# Reshaping a minibinder against an ABM domain-containing protein

A phenylalanine in a long C-terminal loop was the landmark of this site on the target, an ABM domain-containing protein. The site also took in neighbouring strands and the end of a helix. The binder was a three-helix miniprotein of 68 residues.

Target sequence: MIIEHVYLTIKPEQSQSFQQAFSQAKQVIAPMQGLNAVQLIKHLTDEHRYILLIFWDRLEDHTQGFRQSEAYQEWKALLHHFYDPFPTVEYYEPCMFMKIKEPPLAK

Starting binder: SRAEIERLKKRLFLGEATDEEVAELYRLIQEAERQGDPLAEKFYYVFYVLFGNHQLARREAEEAARLR

Folding the sequences together gives this model.
Amino acid sequence: MIIEHVYLTIKPEQSQSFQQAFSQAKQVIAPMQGLNAVQLIKHLTDEHRYILLIFWDRLEDHTQGFRQSEAYQEWKALLHHFYDPFPTVEYYEPCMFMKIKEPPLAK
Amino acid sequence: SRAEIERLKKRLFLGEATDEEVAELYRLIQEAERQGDPLAEKFYYVFYVLFGNHQLARREAEEAARLR
């Protein structure tokens, strides 16, 4: 499994619109082969700064699957206009994982 | 089965999973681990990411309802 990591800076006063568009974009990426999860993290004090994490089975599922798909065109149309500056993508792999013994809903 | 894990994973990803479906997904992953499935660690990793998103979505919905 690999993790796509992106630092995002969103245009002034567009943070709420970005989050709404992101909810739509989750529907667009959902059927892609090898997709496991998407996580959007907002900076604690700067409302324009986010981290996007996308969890893929393989790097090729992103680079050759998603990026060359019709879904990616929809994803770009929904999201890319929010970015200033335009971000760079980096790829990570899990190094260490510590699971929570019981999730809150297990009761 | 892996097929049922993938089905429930997708429902959880889309925010469509019920609390009972979240519990069932976790139980299936535990069963896969007991059976020696080599993907069990990945299933746990993905589950905890998606479960965190699920909990955040619930909190946001409750806050929105309170502010209406």
């Amino acid at each position: 499994m690999i993790i796509e990591h992106v630092y995002l800076t969103i245009k002034p006063e567009q943070s709420q619109s970005f989050q709404q568009a992101f909810s739509q974009a989750k529907q667009v990426i959902a059927p892609m082969q090898g997709l496991n999860a998407v996580q959007l993290i907002k900076h604690l004090t700067d409302e324009h700064r986010y981290i996007l994490l996308i969890f893929w089975d393989r790097l090729e599922d992103h680079t050759q699957g998603f990026r060359q798909s019709e879904a990616y065109q929809e994803w770009k149309a929904l999201l890319h206009h929010f970015y200033d500056p335009f971000p760079t993508v980096e790829y990570y792999e899990p190094c260490m994982f510590m699971k929570i013994k019981e999730p809150p809903l297990a009761k | 089965s892996r097929a049922e894990i993938e089905r429930l994973k997708k429902r959880l990803f889309l925010g469509e999973a019920t609390d009972e479906e979240v519990a069932e997904l976790y139980r299936l992953i535990q069963e896969a681990e007991r059976q020696g499935d080599p993907l069990a660690e990945k299933f746990y990793y993905v589950f905890y990411v998606l479960f965190g998103n699920h909990q955040l979505a619930r909190r946001e919905a409750e806050e929105a309802a309170r502010l209406r």

All structures and binding effects here were computed rather than measured, and may be mistaken. Each round mutated the template, meaning the best binder so far.

## Round 1: Lys9Met and Leu14Gly

In binder helix 1, Lys9 hydrogen-bonded to target Asn36, and Leu14 lay against target Gln27 and Ala30. Versus the template, the Lys9Met/Leu14Gly variant was predicted to be the weaker binder. It could not be placed reliably. Losing the lysine's amino group may have hurt, as may introducing glycine, which offers little packing and loosens helices.

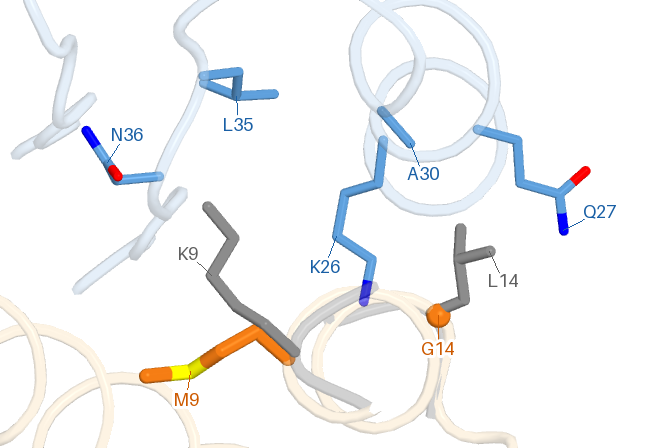
Lys9Met and Leu14Gly, with old side chains gray and new ones orange, near target Gln27, Ala30 and Asn36 in blue. Here and below, any dashes link polar atoms that lie close in one sampled model; a bond that most other predictions lack is treated as absent in the text.

## Round 2: Tyr44Phe and His54Asn

In binder helix 3, Tyr44 rested on the target's landmark Phe97 and on Lys99, while His54 had no steady partner. With Tyr44Phe and His54Asn, the binder was modelled to bind about as strongly as the template, which stayed. Phe44 kept both contacts, suggesting that the hydroxyl was dispensable.

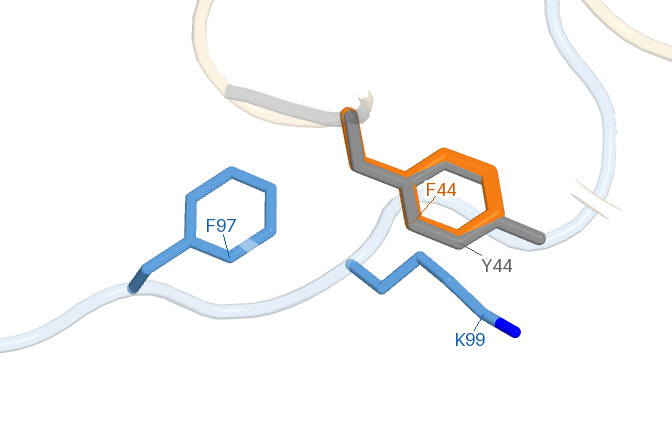
Tyr44Phe beside target Phe97 and Lys99.

## Round 3: Phe47Gln and His54Ile

Neither Phe47 nor His54 of helix 3 consistently touched the target. The Phe47Gln and His54Ile changes seemed to hurt predicted binding. No dependable pose emerged, and the contacts did not explain the loss.

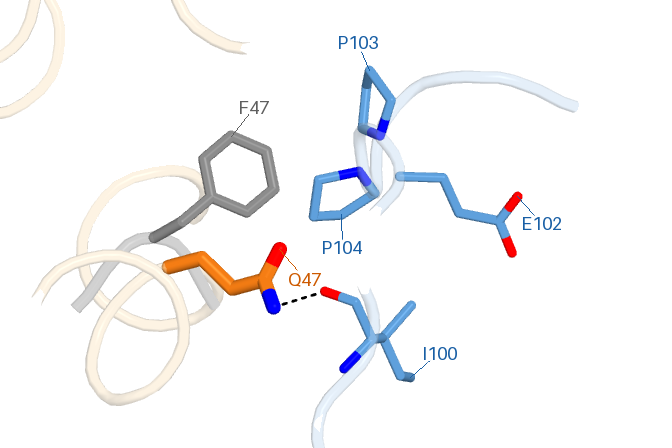
Phe47Gln near target Ile100, Glu102, Pro103 and Pro104.

## Round 4: Phe47Leu

Phe47Leu alone kept this position, which lacked a steady target partner, hydrophobic. Relative to the template, computed affinity was lowered. The pose was uncertain, but the larger ring may have been supporting the binder's own fold.

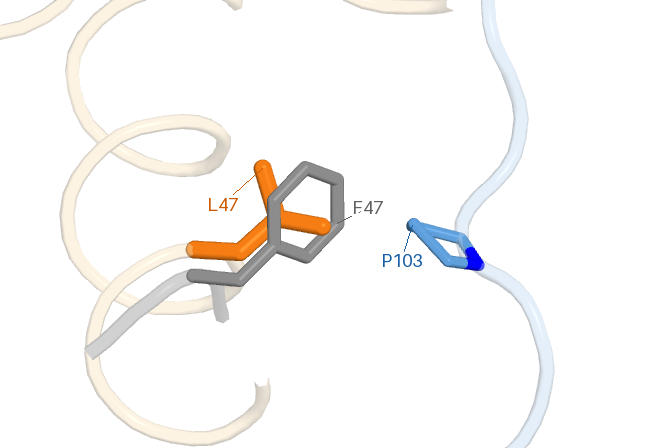
Phe47Leu near target Pro103.

## Round 5: Phe13Glu and Val49His

Binder Phe13 nestled among target Lys26, Ala30, Leu35, Ala37 and Val38, and binder Val49 met target strand residues Ala37, Gln39 and Phe55. Carrying Phe13Glu and Val49His, the binder was expected to bind far less readily. Its placement was unresolved. Burying polar groups in these largely nonpolar patches was probably costly.

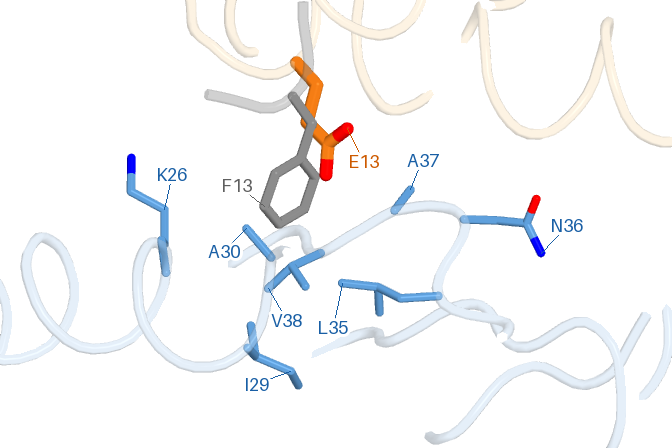
Phe13Glu among target Lys26, Ala30, Leu35, Ala37 and Val38.

## Round 6: Lys9Leu and Phe51Lys

Binder Lys9 bonded to target Asn36, while Phe51 in helix 3 leaned on target Pro104. Lys9Leu with Phe51Lys gave a far poorer predicted binder than the template. No convincing complex resulted. Leucine could not supply the hydrogen bond, and lysine presumably suited the proline less than a flat ring did.

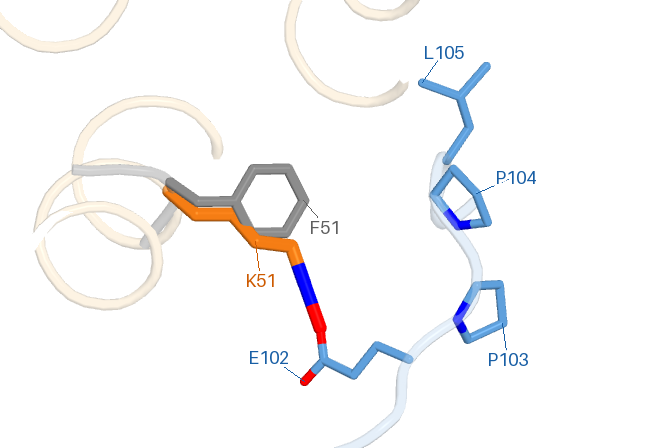
Phe51Lys near target Pro103, Pro104 and Leu105.

## Round 7: Tyr48Asn and Leu50Thr

Binder Tyr48 lay along target Phe97, Lys99 and Ile100, hydrogen-bonding to the Ile100 backbone, and binder Leu50 covered target Ala37. The Tyr48Asn/Leu50Thr variant was predicted to be weaker than the template. Its geometry was unclear, though both smaller, more polar residues probably gave up packing.

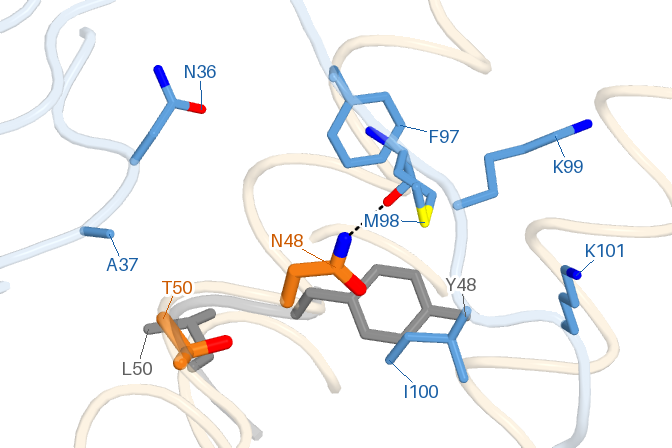
Tyr48Asn and Leu50Thr with target Ala37, Phe97, Lys99 and Ile100.

## Round 8: Lys9Arg

Lys9Arg kept the positive charge of the residue bonded to target Asn36. This binder was modelled to bind more strongly and became the template. Arg9 hydrogen-bonded to the backbone of Asn36 and also packed against that residue. Its broad guanidinium group probably allowed it to do both.

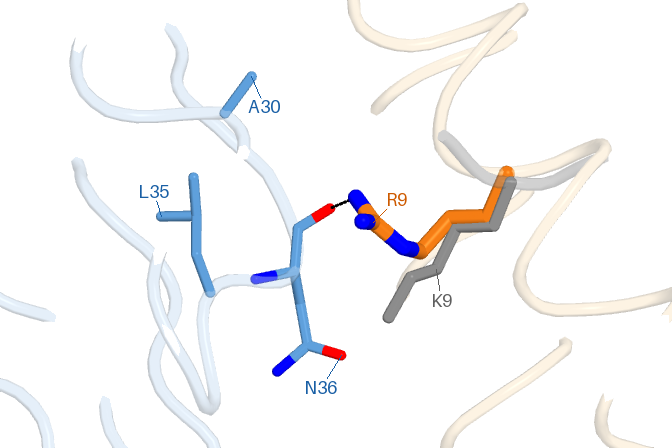
Lys9Arg beside target Ala30, Leu35 and Asn36.

## Round 9: Glu20Met and Tyr48Arg

Glu20 in helix 2 had no regular target contact, whereas binder Tyr48 engaged target Phe97, Lys99 and Ile100. Glu20Met with Tyr48Arg seemed to do little to predicted binding, and neither was kept. Arg48 lost the hydrogen bond and the Lys99 contact but still lay against Phe97 and Ile100, so its long side chain may have stood in for the ring.

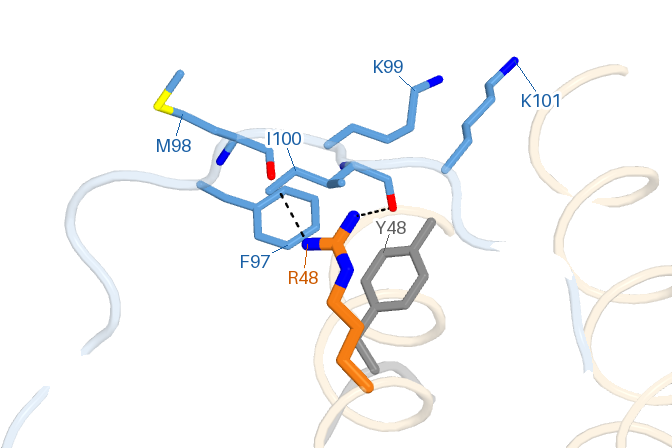
Tyr48Arg alongside target Phe97, Lys99 and Ile100.

## Round 10: Phe13Gln and Tyr48Leu

Binder Phe13 sat between the target's helix and strand, and binder Tyr48 followed its C-terminal loop. With Phe13Gln and Tyr48Leu, computed affinity was greatly lowered. No trustworthy pose was found. A polar residue at position 13 was again a suspect, though leucine at 48 may have contributed.

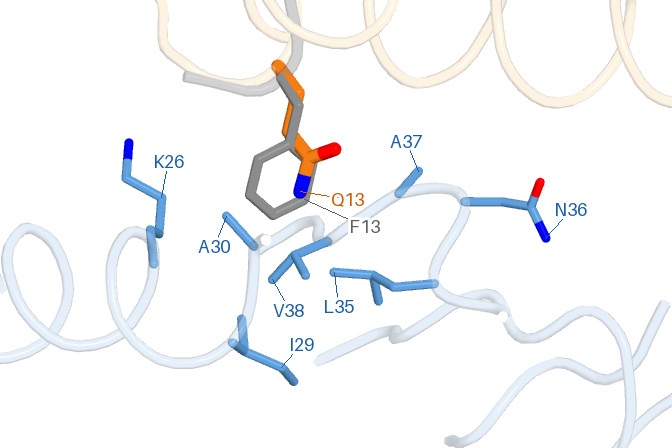
Phe13Gln among target Ala30, Leu35, Ala37 and Val38.

## Round 11: Ala23Leu and Phe51Tyr

Ala23 in helix 2 touched target Leu105, and binder Phe51 touched target Pro104. Given Ala23Leu and Phe51Tyr, the binder was expected to bind more readily, and both mutations entered the template.

Each new residue contacted both Pro104 and Leu105, and Tyr51 hydrogen-bonded to the Leu105 backbone. Elsewhere, binder Val22 reached target Leu105 and binder Glu41 reached target Phe97. Added bulk and a hydroxyl plausibly secured the target's tail, though their contributions could not be separated.

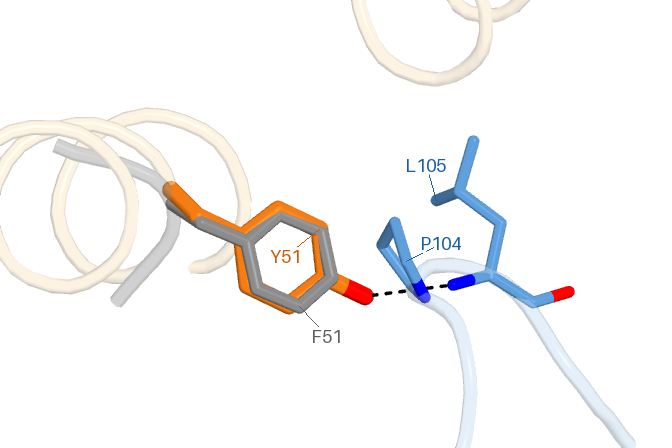
Phe51Tyr beside target Pro104 and Leu105.

## Round 12: Leu23Phe and Tyr26Arg

In helix 2, Leu23 met target Pro104 and Leu105, and Tyr26 met target Pro103 and Pro104. Leu23Phe with Tyr26Arg made a poorer predicted binder than the template.

Arg26 formed a salt bridge with target Glu102 and a hydrogen bond to the backbone of Pro103, which binder Tyr51 now also touched. However, binder positions 23, 26 and 47 lost Pro104, and binder Asp19 and Val22 lost Leu105. The new polar links apparently did not repay the lost packing.

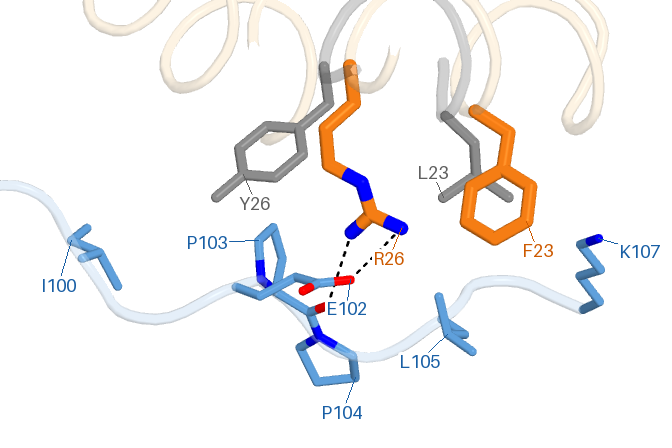
Leu23Phe and Tyr26Arg with target Glu102, Pro103, Pro104 and Leu105.

## Round 13: Phe13Trp and Phe47Leu

By now, the pocket around binder Phe13 included target Ile29, and binder Phe47 touched target Pro104. Versus the template, the Phe13Trp/Phe47Leu variant was predicted to be much weaker. It had no clear binding mode. Phe47Leu had already been unfavorable alone, and tryptophan may also have overfilled the pocket.

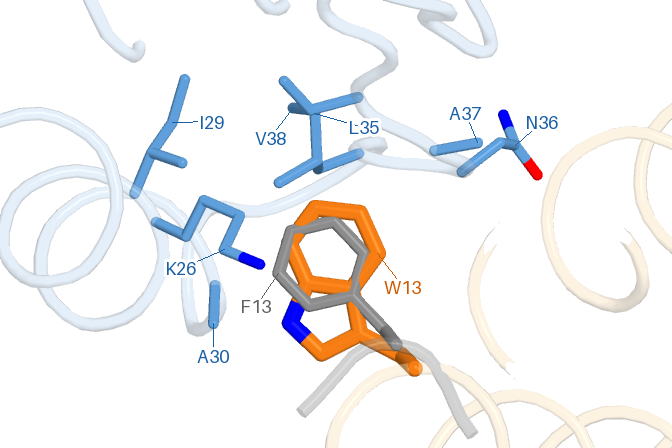
Phe13Trp among target Ile29, Ala30, Leu35 and Val38.

## Round 14: Asp19Met and Val49Tyr

Asp19 in helix 2 contacted target Leu105, and binder Val49 faced target Ala37, Gln39 and Phe55. With Asp19Met and Val49Tyr, the binder was modelled to bind far more weakly. Its position was uncertain. Tyrosine may have been too large against the strands, although Asp19Met could share the blame.

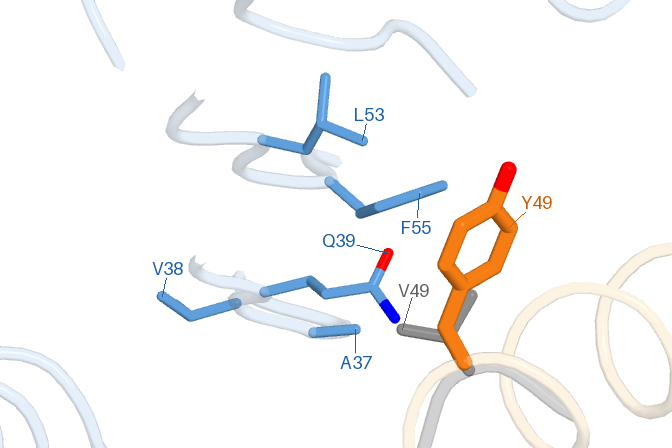
Val49Tyr facing target Ala37, Gln39 and Phe55.

## Round 15: Tyr45Phe and Val46Ile

In helix 3, Tyr45 packed among target Met1, Phe55, Pro94 and Phe97, and Val46 touched target Asn36. Tyr45Phe with Val46Ile seemed to hurt predicted binding.

Ile46 added target Met1, Ala37 and Phe55, and binder Tyr48 gained a hydrogen bond to the target's Glu102 backbone. Yet Phe45 lost Pro94, and binder Tyr44 lost Phe97. Those loop contacts may have mattered more than the gains.

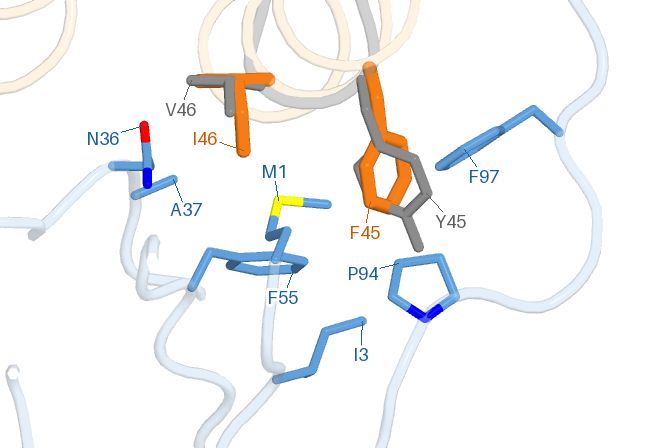
Tyr45Phe and Val46Ile with target Met1, Asn36, Phe55, Pro94 and Phe97.

## Round 16: Tyr44Phe and Val49Ile

Binder Tyr44 lay on target Phe97 and Lys99, and binder Val49 on target Ala37, Gln39 and Phe55. With Tyr44Phe and Val49Ile, computed affinity was neither clearly raised nor lowered, and the template stayed. Both positions kept their partners, suggesting room for a slightly larger aliphatic residue at 49.

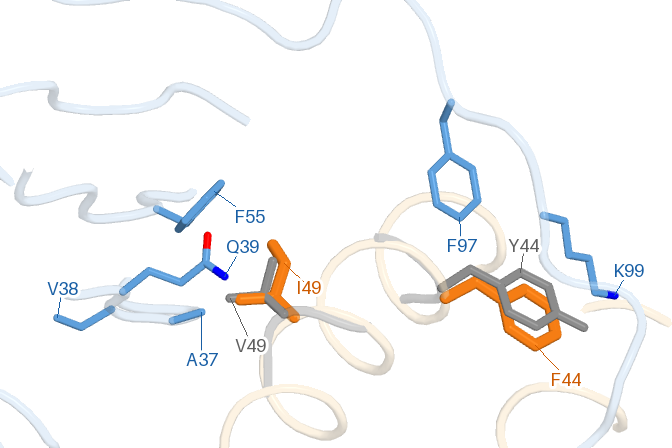
Tyr44Phe and Val49Ile with target Ala37, Gln39, Phe55, Phe97 and Lys99.

## Round 17: Arg9Leu and Tyr45Ala

Binder Arg9 held target Asn36, while binder Tyr45 occupied the patch around target Met1 and Phe97. Bearing Arg9Leu and Tyr45Ala, the binder was expected to bind much less readily. It could not be positioned with confidence. The pair probably removed a hydrogen bond and left a hydrophobic gap.

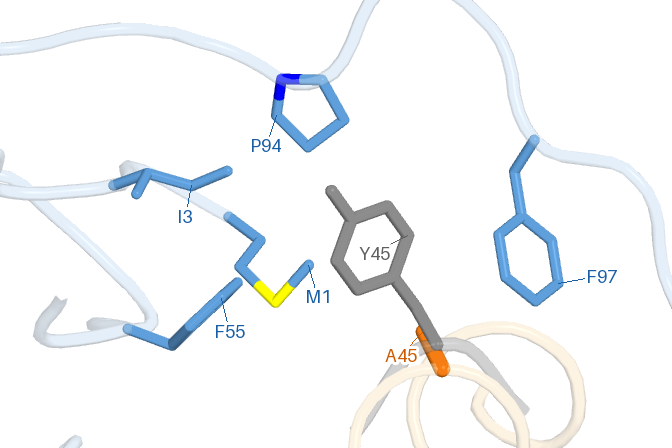
Tyr45Ala near target Met1, Phe55, Pro94 and Phe97.

## Round 18: Val22Ile and Tyr45Ile

Val22 in helix 2 touched target Leu105, and binder Tyr45 touched target Met1, Phe55, Pro94 and Phe97. Val22Ile with Tyr45Ile gave a better predicted binder, which became the template.

Ile22 kept Leu105, Ile45 kept all its partners but Phe55, and binder Tyr26 lost target Pro103. These contacts did not explain the gain, though either isoleucine may have fitted more snugly.

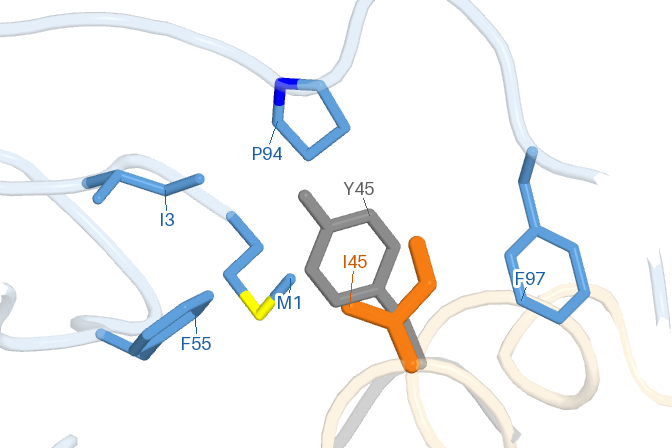
Tyr45Ile near target Met1, Phe55, Pro94 and Phe97.

## Round 19: Phe43Tyr

Phe43 in helix 3 made no lasting target contact. Versus the template, the Phe43Tyr variant was predicted to be about equally good, and it was not kept. Tyr43 also had no steady partner, so its hydroxyl probably lay out of the target's reach.

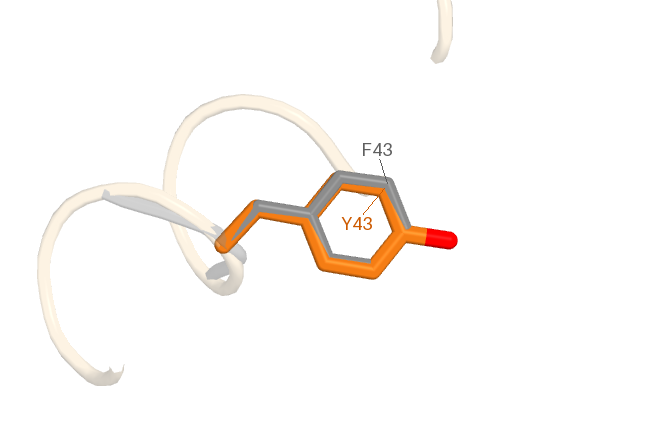
Phe43Tyr, with no target residue close enough to draw.

## What the predictions favored

The best design came from round 18 and carried Lys9Arg, Val22Ile, Ala23Leu, Tyr45Ile and Phe51Tyr. It was predicted to bind far better than the start, with a confidently modelled interface.

Final binder: SRAEIERLRKRLFLGEATDEEILELYRLIQEAERQGDPLAEKFYIVFYVLYGNHQLARREAEEAARLR

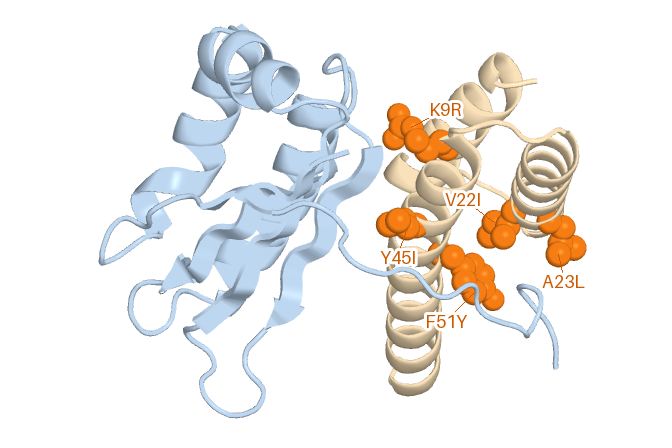
The final complex, with the target pale blue, the binder pale orange and the mutated side chains as orange spheres.

At the target's helix and strands, the predictions favored a binder with phenylalanine at 13, valine or isoleucine at 49, and arginine at 9 to reach the backbone of target Asn36. Around target Phe97, they favored an aromatic ring at 44, tyrosine or possibly arginine at 48, and a hydrophobic residue at 45 that still reached target Pro94. Target Pro104 and Leu105 were best served by isoleucine at 22, leucine at 23 and a backbone-bonding tyrosine at 51.

The predictions argued against replacing binder Phe47. Less certainly, because these mutations came in pairs, they also discouraged polar or oversized residues at 13 and 49, alanine at 45, lysine at 51, purely nonpolar residues at 9, and trading packing along the target's tail for a salt bridge.